Interviewer: The target is an AB hydrolase-1 domain-containing protein from unclassified Mesotoga, possibly just one domain of it: MKNSVLAVIALLSTSLFAQDVPELYSAPVKKVQVGEIEMAYKVFGKGSPLLMIAGYGSPLESWDPYVVSALSKEFTVIVFDNRGIGRSTTSNATPSIELFAKGAADLVRTIGFEKVSVMG

The starting nanobody, numbered sequentially along the chain, is: QVQLQESGGGLVQAGGSLRLSCAASGITGKIILLAWYRQTPGKQRERIAIITSNGRTAYVDSVKGRFTISRDDAKNTMYLQMNSLIPEDTAVYYCNLLSVSGGSPQEFWGRGTQVTVSS

Predicted starting complex, target first:
Amino acid sequence: MKNSVLAVIALLSTSLFAQDVPELYSAPVKKVQVGEIEMAYKVFGKGSPLLMIAGYGSPLESWDPYVVSALSKEFTVIVFDNRGIGRSTTSNATPSIELFAKGAADLVRTIGFEKVSVMG
Amino acid sequence: QVQLQESGGGLVQAGGSLRLSCAASGITGKIILLAWYRQTPGKQRERIAIITSNGRTAYVDSVKGRFTISRDDAKNTMYLQMNSLIPEDTAVYYCNLLSVSGGSPQEFWGRGTQVTVSS
Repeated sequence: MKNSVLAVIALLSTSLFAQDVPELYSAPVKKVQVGEIEMAYKVFGKGSPLLMIAGYGSPLESWDPYVVSALSKEFTVIVFDNRGIGRSTTSNATPSIELFAKGAADLVRTIGFEKVSVMG
Repeated sequence: QVQLQESGGGLVQAGGSLRLSCAASGITGKIILLAWYRQTPGKQRERIAIITSNGRTAYVDSVKGRFTISRDDAKNTMYLQMNSLIPEDTAVYYCNLLSVSGGSPQEFWGRGTQVTVSS
């Protein structure tokens, strides 16, 4: 009888803790081929699509999880690792604004979106 | 045009309290969240508190339990109550607004207000 009460309390504590994890961290990482590289991304939320482009050299986890959570209530949020960052691969192509823009556009189309709003 | 104006900064003794205000005008979109940032010379601007449109709040560890963010929607004003101030809280404090207008997110900043905590 004592052991049953302790097990119930432990389970309730675990459930309450799990409910506080921001979706930026808890959403699954997905990967897709974009040209010659594999890009890692996450998609979550409801609404029109919003592509969030992190600063140079920054992985998708660098976004503030509470900002992303608030946006995910108004948008379907797409966060991703740029070429050579985090879980995305790279190539020998020379970096340029055009290359990054094409990669981001290709990611969006590949995962099933035609037009997105952009934030960065 | 959206404009944000901070006030309430100044010099305060360690252990003291200050209340910062951020008055917003010209808002035409839906407010998603409001935030306070601070910046010391030579360092990156740091977000320290947020409040979402539905009232949820979050804080960085260094201010948790001492600072409280709140908002008054009728006055379009956000507040930061700062208690138990320490010299490490000395910084320029900026208010920040994230809104959606015409289906696009937009971010706005105030000019900042200086807070100086003396020992």

Designer: All structures and outcomes here are computed by a model, not measured, and real binding may differ.

Interviewer: In the first trial, does binding survive L98V intact?

Designer: No, it is predicted to weaken. L98 in the binder's CDR3 rests against L71 on a target helix, and with valine the model cannot place the binder reliably. The shorter side chain may fall short of L71.

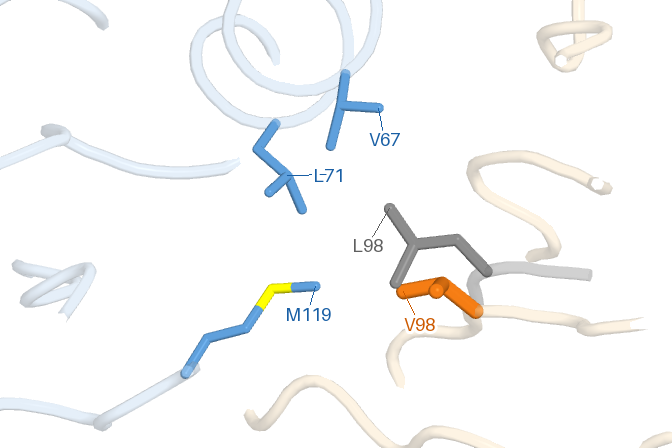
L98V near target V67, L71 and M119, with the old side chain gray, the new one orange and target residues blue. These views use one predicted model apiece and draw its polar contacts as dashes; some don't hold up in repeat predictions, and the text doesn't count them.

Interviewer: I only have budget for variants that improve binding. Does P105F qualify?

Designer: It doesn't; predicted binding drops sharply. This CDR3 proline sits against the target's L50, F75 and M119, and the variant has no dependable placement. Phenylalanine suits such greasy neighbors chemically, so proline's compact shape or backbone rigidity may be what matters.

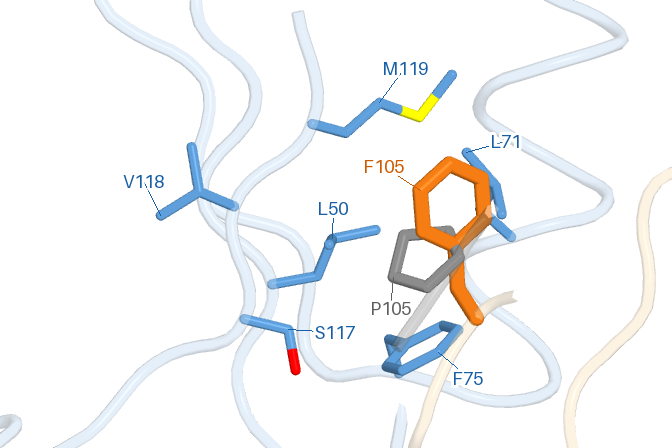
P105F among target L50, L71, F75 and M119.

Interviewer: What happens when the binder carries I32N?

Designer: Predicted binding deteriorates badly. I32 in CDR1 lies against target A70 and E74, and with asparagine no clear complex emerges. A polar amide is probably a poor substitute for that hydrophobic contact.

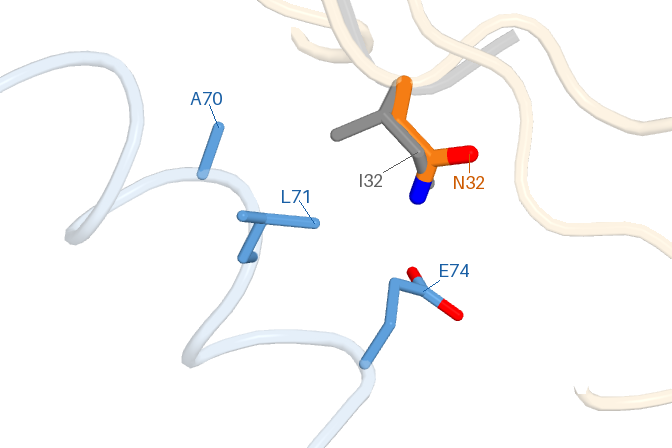
I32N, overlaid on the earlier pose, beside target A70, L71 and E74.

Interviewer: Is L33I with P105R deleterious?

Designer: Yes, severely so in the prediction, which leaves the docking uncertain. L33 in CDR1 normally meets target V67, and isoleucine branches differently, while arginine brings charge to proline's hydrophobic site. Either could be responsible.

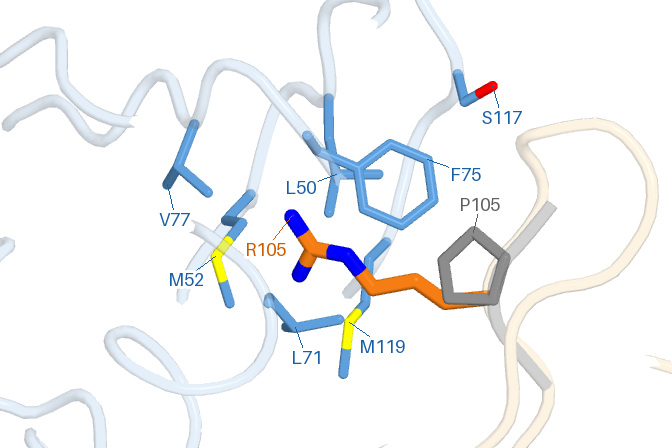
P105R, overlaid on the earlier pose, near target L50, F75 and M119.

Interviewer: Does binding withstand I32Y with P105V?

Designer: No, it is expected to weaken greatly, again without a trustworthy placement. Tyrosine may be too bulky beside target A70 and E74, and valine lacks proline's ring, but their effects can't be separated.

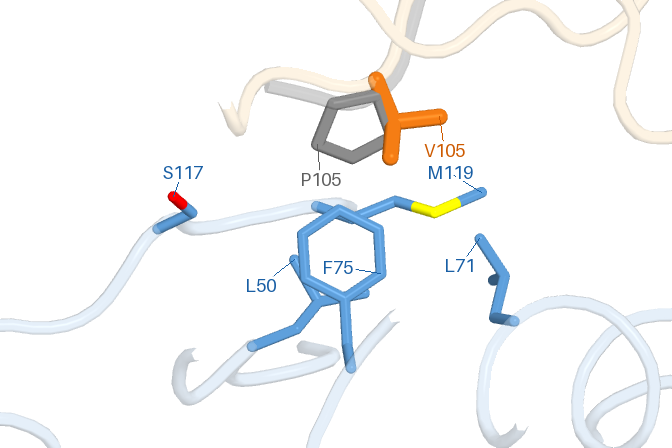
P105V, overlaid on the earlier pose, near target L50, F75 and M119.

Interviewer: Does T52L earn a place in my budget?

Designer: It does; predicted binding rises greatly, and this becomes the baseline. T52 in CDR2 has no consistent contact, whereas leucine grazes target Y66 and A70. Binder I32 also reaches target L71, while framework R47 sits less snugly against target D64 but keeps their salt bridge. A nonpolar edge may seat the binder better, though such light contact hardly explains the size of the gain.

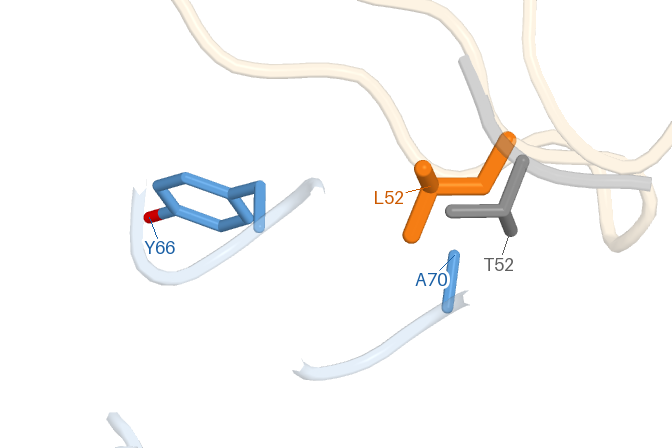
T52L beside target Y66 and A70.

Interviewer: What happens on adding A58N and G103N?

Designer: Predicted binding improves, and both join the baseline. In CDR2, N58 keeps alanine's contact with target Y66 and adds a hydrogen bond to it. In CDR3, G103 only brushes target F75 and S117, whereas N103 hydrogen-bonds to S48 and makes a backbone hydrogen bond with S117. Either replacement, or both, could supply the gain.

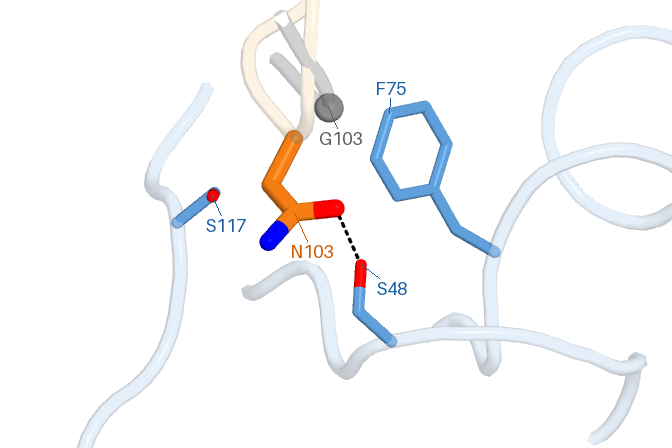
G103N near target S48, F75 and S117.

Interviewer: Is L33E with R56T harmful?

Designer: Yes, the model finds it very harmful and settles on no binding mode. R56 in CDR2 only skims target Y66, whereas L33 covers V67. I suspect the charge placed against that valine, though this trial doesn't isolate it.

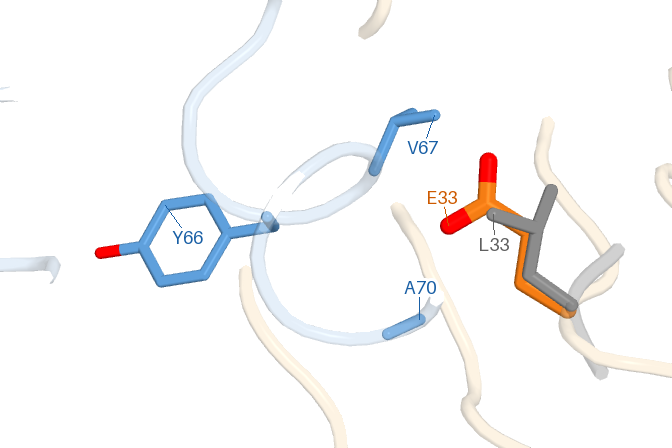
L33E near target Y66, V67 and A70.

Interviewer: Does binding survive N103D intact?

Designer: Yes, it is predicted to stay about level, so the baseline keeps asparagine. The similarly shaped aspartate preserves the hydrogen bonds to target S48 and S117 and nestles against S48. Negative charge seems tolerated here.

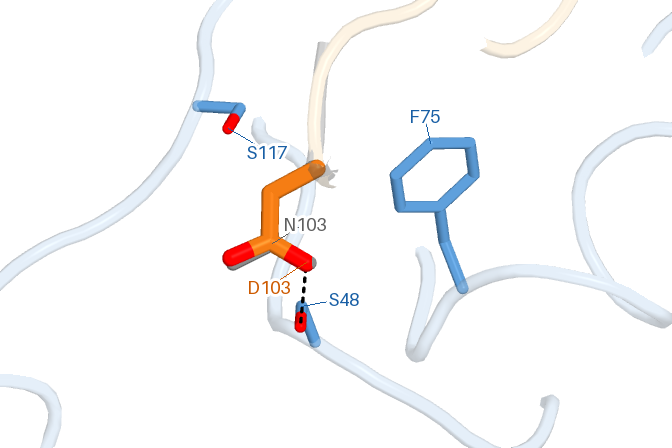
N103D near target S48, F75 and S117.

Interviewer: Does R56L with S104D qualify as an improvement?

Designer: It doesn't; computed binding is essentially flat, and neither is kept. Leucine makes fuller contact with target Y66 than arginine does, with no evident net benefit. Binder position 104 only brushes target F75 and S117 as either serine or aspartate.

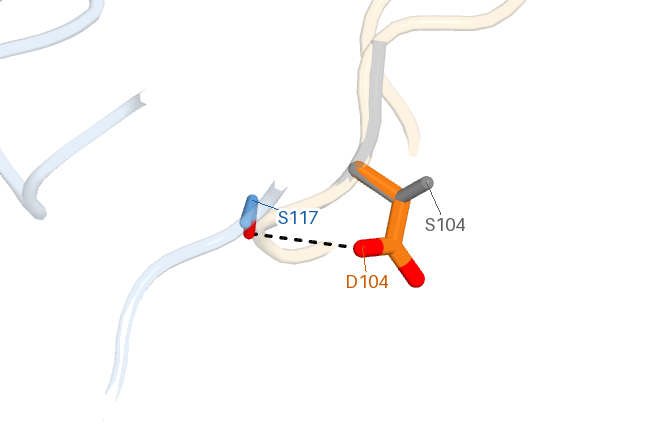
S104D beside target S117.

Interviewer: What happens with I50F and V100T?

Designer: Predicted binding falls steeply. In CDR2, residue 50 leaves target Y66 for D64 and V67, while binder L52 settles against Y66. In CDR3, threonine retains valine's contacts with target E74 and F75. Binder I32 loses A70 and E74, and R47 loses its salt bridge to D64. The larger ring may disturb the seating, though threonine's polarity could also cost something.

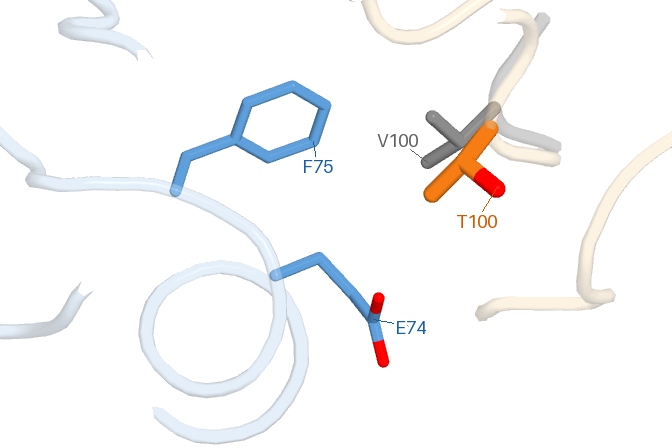
V100T beside target E74 and F75.

Interviewer: Is the combination of I50L, N58V, N103H and S104T deleterious?

Designer: No, it is predicted to be roughly neutral, and the baseline stands. Binder residue 50 loosens against target Y66, and V58 touches that ring without a hydrogen bond. H103 keeps the bonds to target S48 and S117, T104 only skims F75, and binder L98 loses a contact with target M119. The hydrogen bond to Y66 looks dispensable in this combination.

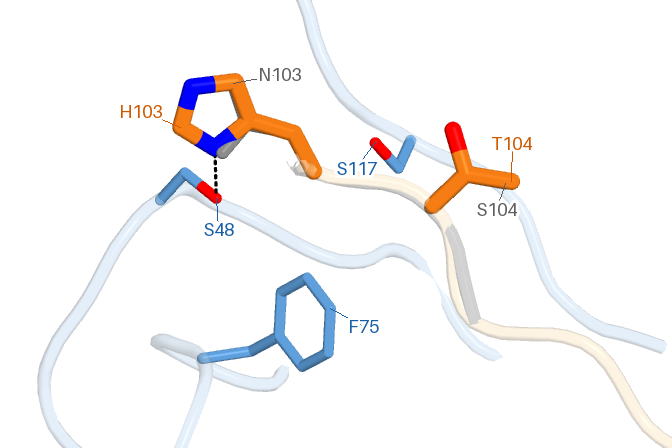
N103H and S104T near target S48, F75 and S117.

Interviewer: Does binding hold up under L52F and N58L?

Designer: No, it is expected to weaken. F52 leans on target A70, and L58 touches Y66 without the hydrogen bond. Binder K30, I32 and I50 lose close contact with target E74, L71 and Y66, respectively. The added bulk may nudge these neighbors away.

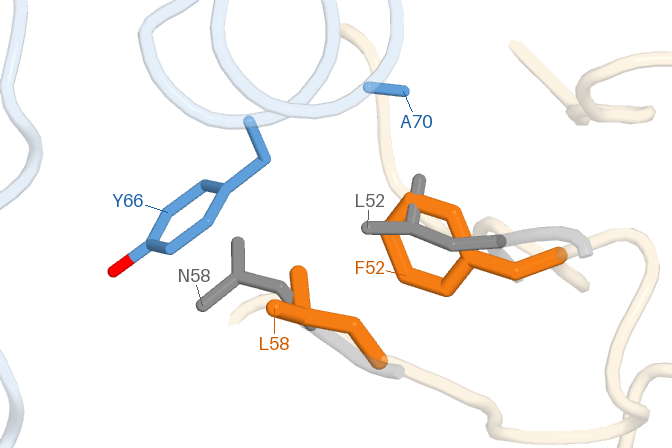
L52F and N58L beside target Y66 and A70.

Interviewer: Would I50L with P105F make my budget?

Designer: No; predicted binding goes far down. The binder's new leucine still meets target Y66. F105 keeps proline's partners and adds target L71, but binder I32 and L98 both lose L71, as though the ring displaces them. P105F also hurts alone, making it the likelier cause.

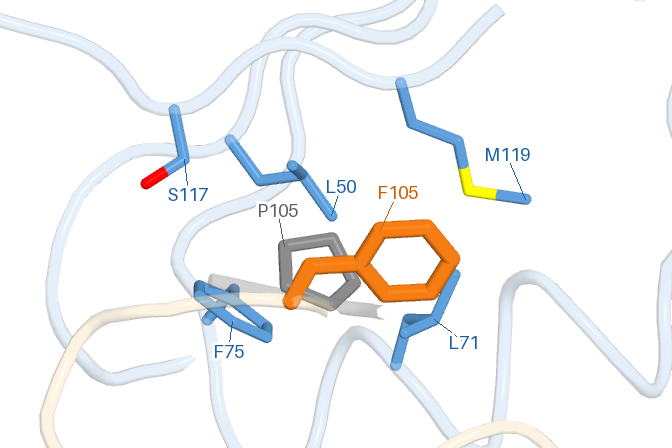
P105F among target L50, L71, F75 and M119.

Interviewer: What happens with L33P, I50A, L52I and N103V?

Designer: Predicted binding deteriorates greatly, and the binder shifts. P33 and A50 lose their hold on target V67 and Y66, and V103 keeps only the backbone bond to S117. Binder I52 and R47 now meet Y66, and P105 reaches L71, but N58 slips off Y66 and I32 off A70 and L71. Shrinking residues 33 and 50 plausibly removes support along the helix.

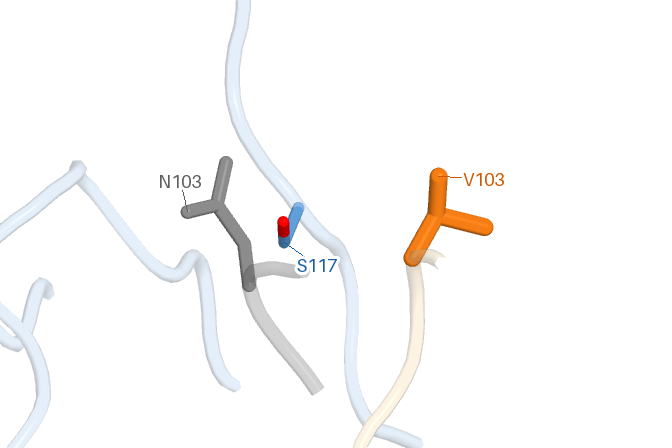
N103V beside target S117, with the old binder overlaid on the new pose.

Interviewer: Is R56W with N58V deleterious?

Designer: Yes, strongly so in the model, which finds no convincing arrangement. Both positions border target Y66, and valine cannot make N58's hydrogen bond. Since V58 is tolerated in an earlier combination, tryptophan's bulk is the stronger suspect.

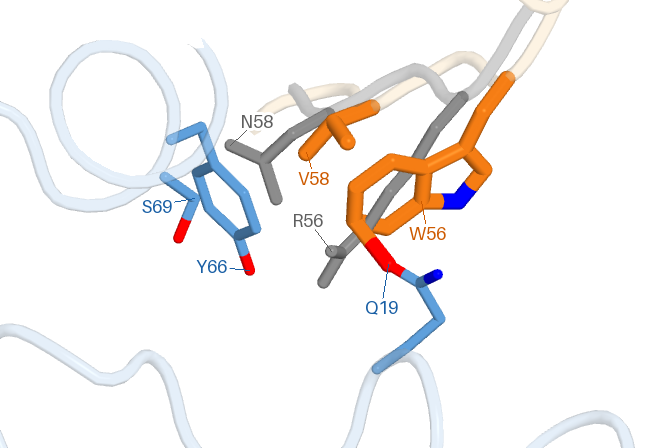
N58V and R56W near target Q19, Y66 and S69.

Interviewer: Does binding survive L98F, N103D, S104L and P105S?

Designer: No, it is predicted to weaken drastically, with the binder's position unresolved. N103D is neutral alone, and residue 104 has little contact. Suspicion falls on enlarging L98 beside target L71 and M119, and on putting a polar serine at proline's hydrophobic site.

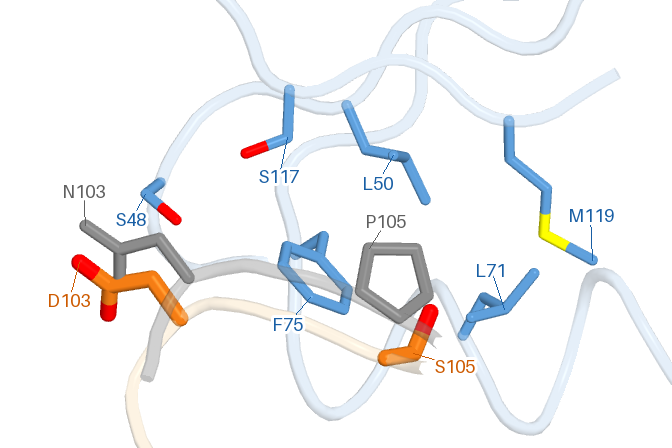
P105S and N103D, overlaid on the earlier pose, near target S48, L50, F75, S117 and M119.

Interviewer: Does the set I32L, R56I, T57I and S104R qualify for my budget?

Designer: It qualifies; predicted binding goes up, and all are carried forward. L32 keeps the contacts with target A70, L71 and E74, and I56 lies against Y66 more fully than arginine does. Binder residue 57 still has no regular contact, 104 remains peripheral, and N103 loses its bond to target S48. Better hydrophobic fit may help, but R56L makes a similar contact in a trial with no gain, so the credit stays unassigned.

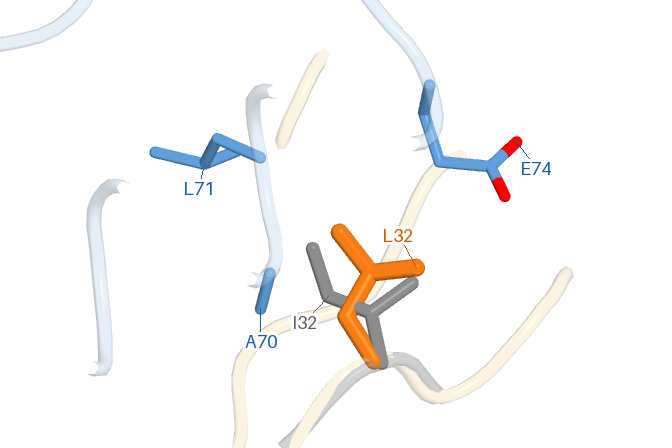
I32L beside target A70, L71 and E74.

Interviewer: Which design is best overall?

Designer: The one combining I32L, T52L, R56I, T57I, A58N, G103N and S104R. It has a confidently modelled interface and far better predicted binding than the start: QVQLQESGGGLVQAGGSLRLSCAASGITGKILLLAWYRQTPGKQRERIAIILSNGIINYVDSVKGRFTISRDDAKNTMYLQMNSLIPEDTAVYYCNLLSVSGNRPQEFWGRGTQVTVSS

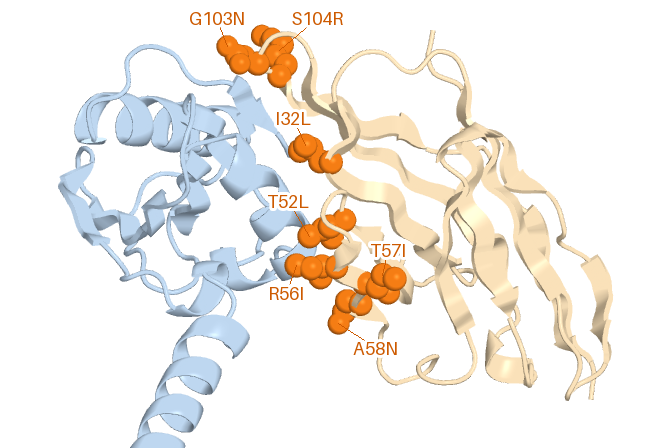
The final complex, with the target pale blue, the binder pale orange and side chains that differ from the start as orange spheres.

Interviewer: What does this target want from a binder?

Designer: The predictions favor medium-sized aliphatic side chains along its helical face: binder L32 against target A70, L71 and E74, L33 against V67, I50 and I56 against Y66, and L98 against L71. Leucine at binder position 52 gives the clearest single gain. Binder V100 covers target F75, and proline is preferred at 105, against target L50, F75 and M119.

Polar contacts frame that surface: salt bridges from binder K30 to target E74 and R47 to D64, N58's hydrogen bond to Y66, and N103's backbone bond with S117. Binder positions 103 and 104 appear fairly permissive.

The predictions disfavor shortening L98, making position 32 polar and replacing P105. On the less certain evidence of combined replacements, they also argue against charge or proline at binder position 33 and aromatic bulk at 32, 50, 52, 56 or 98.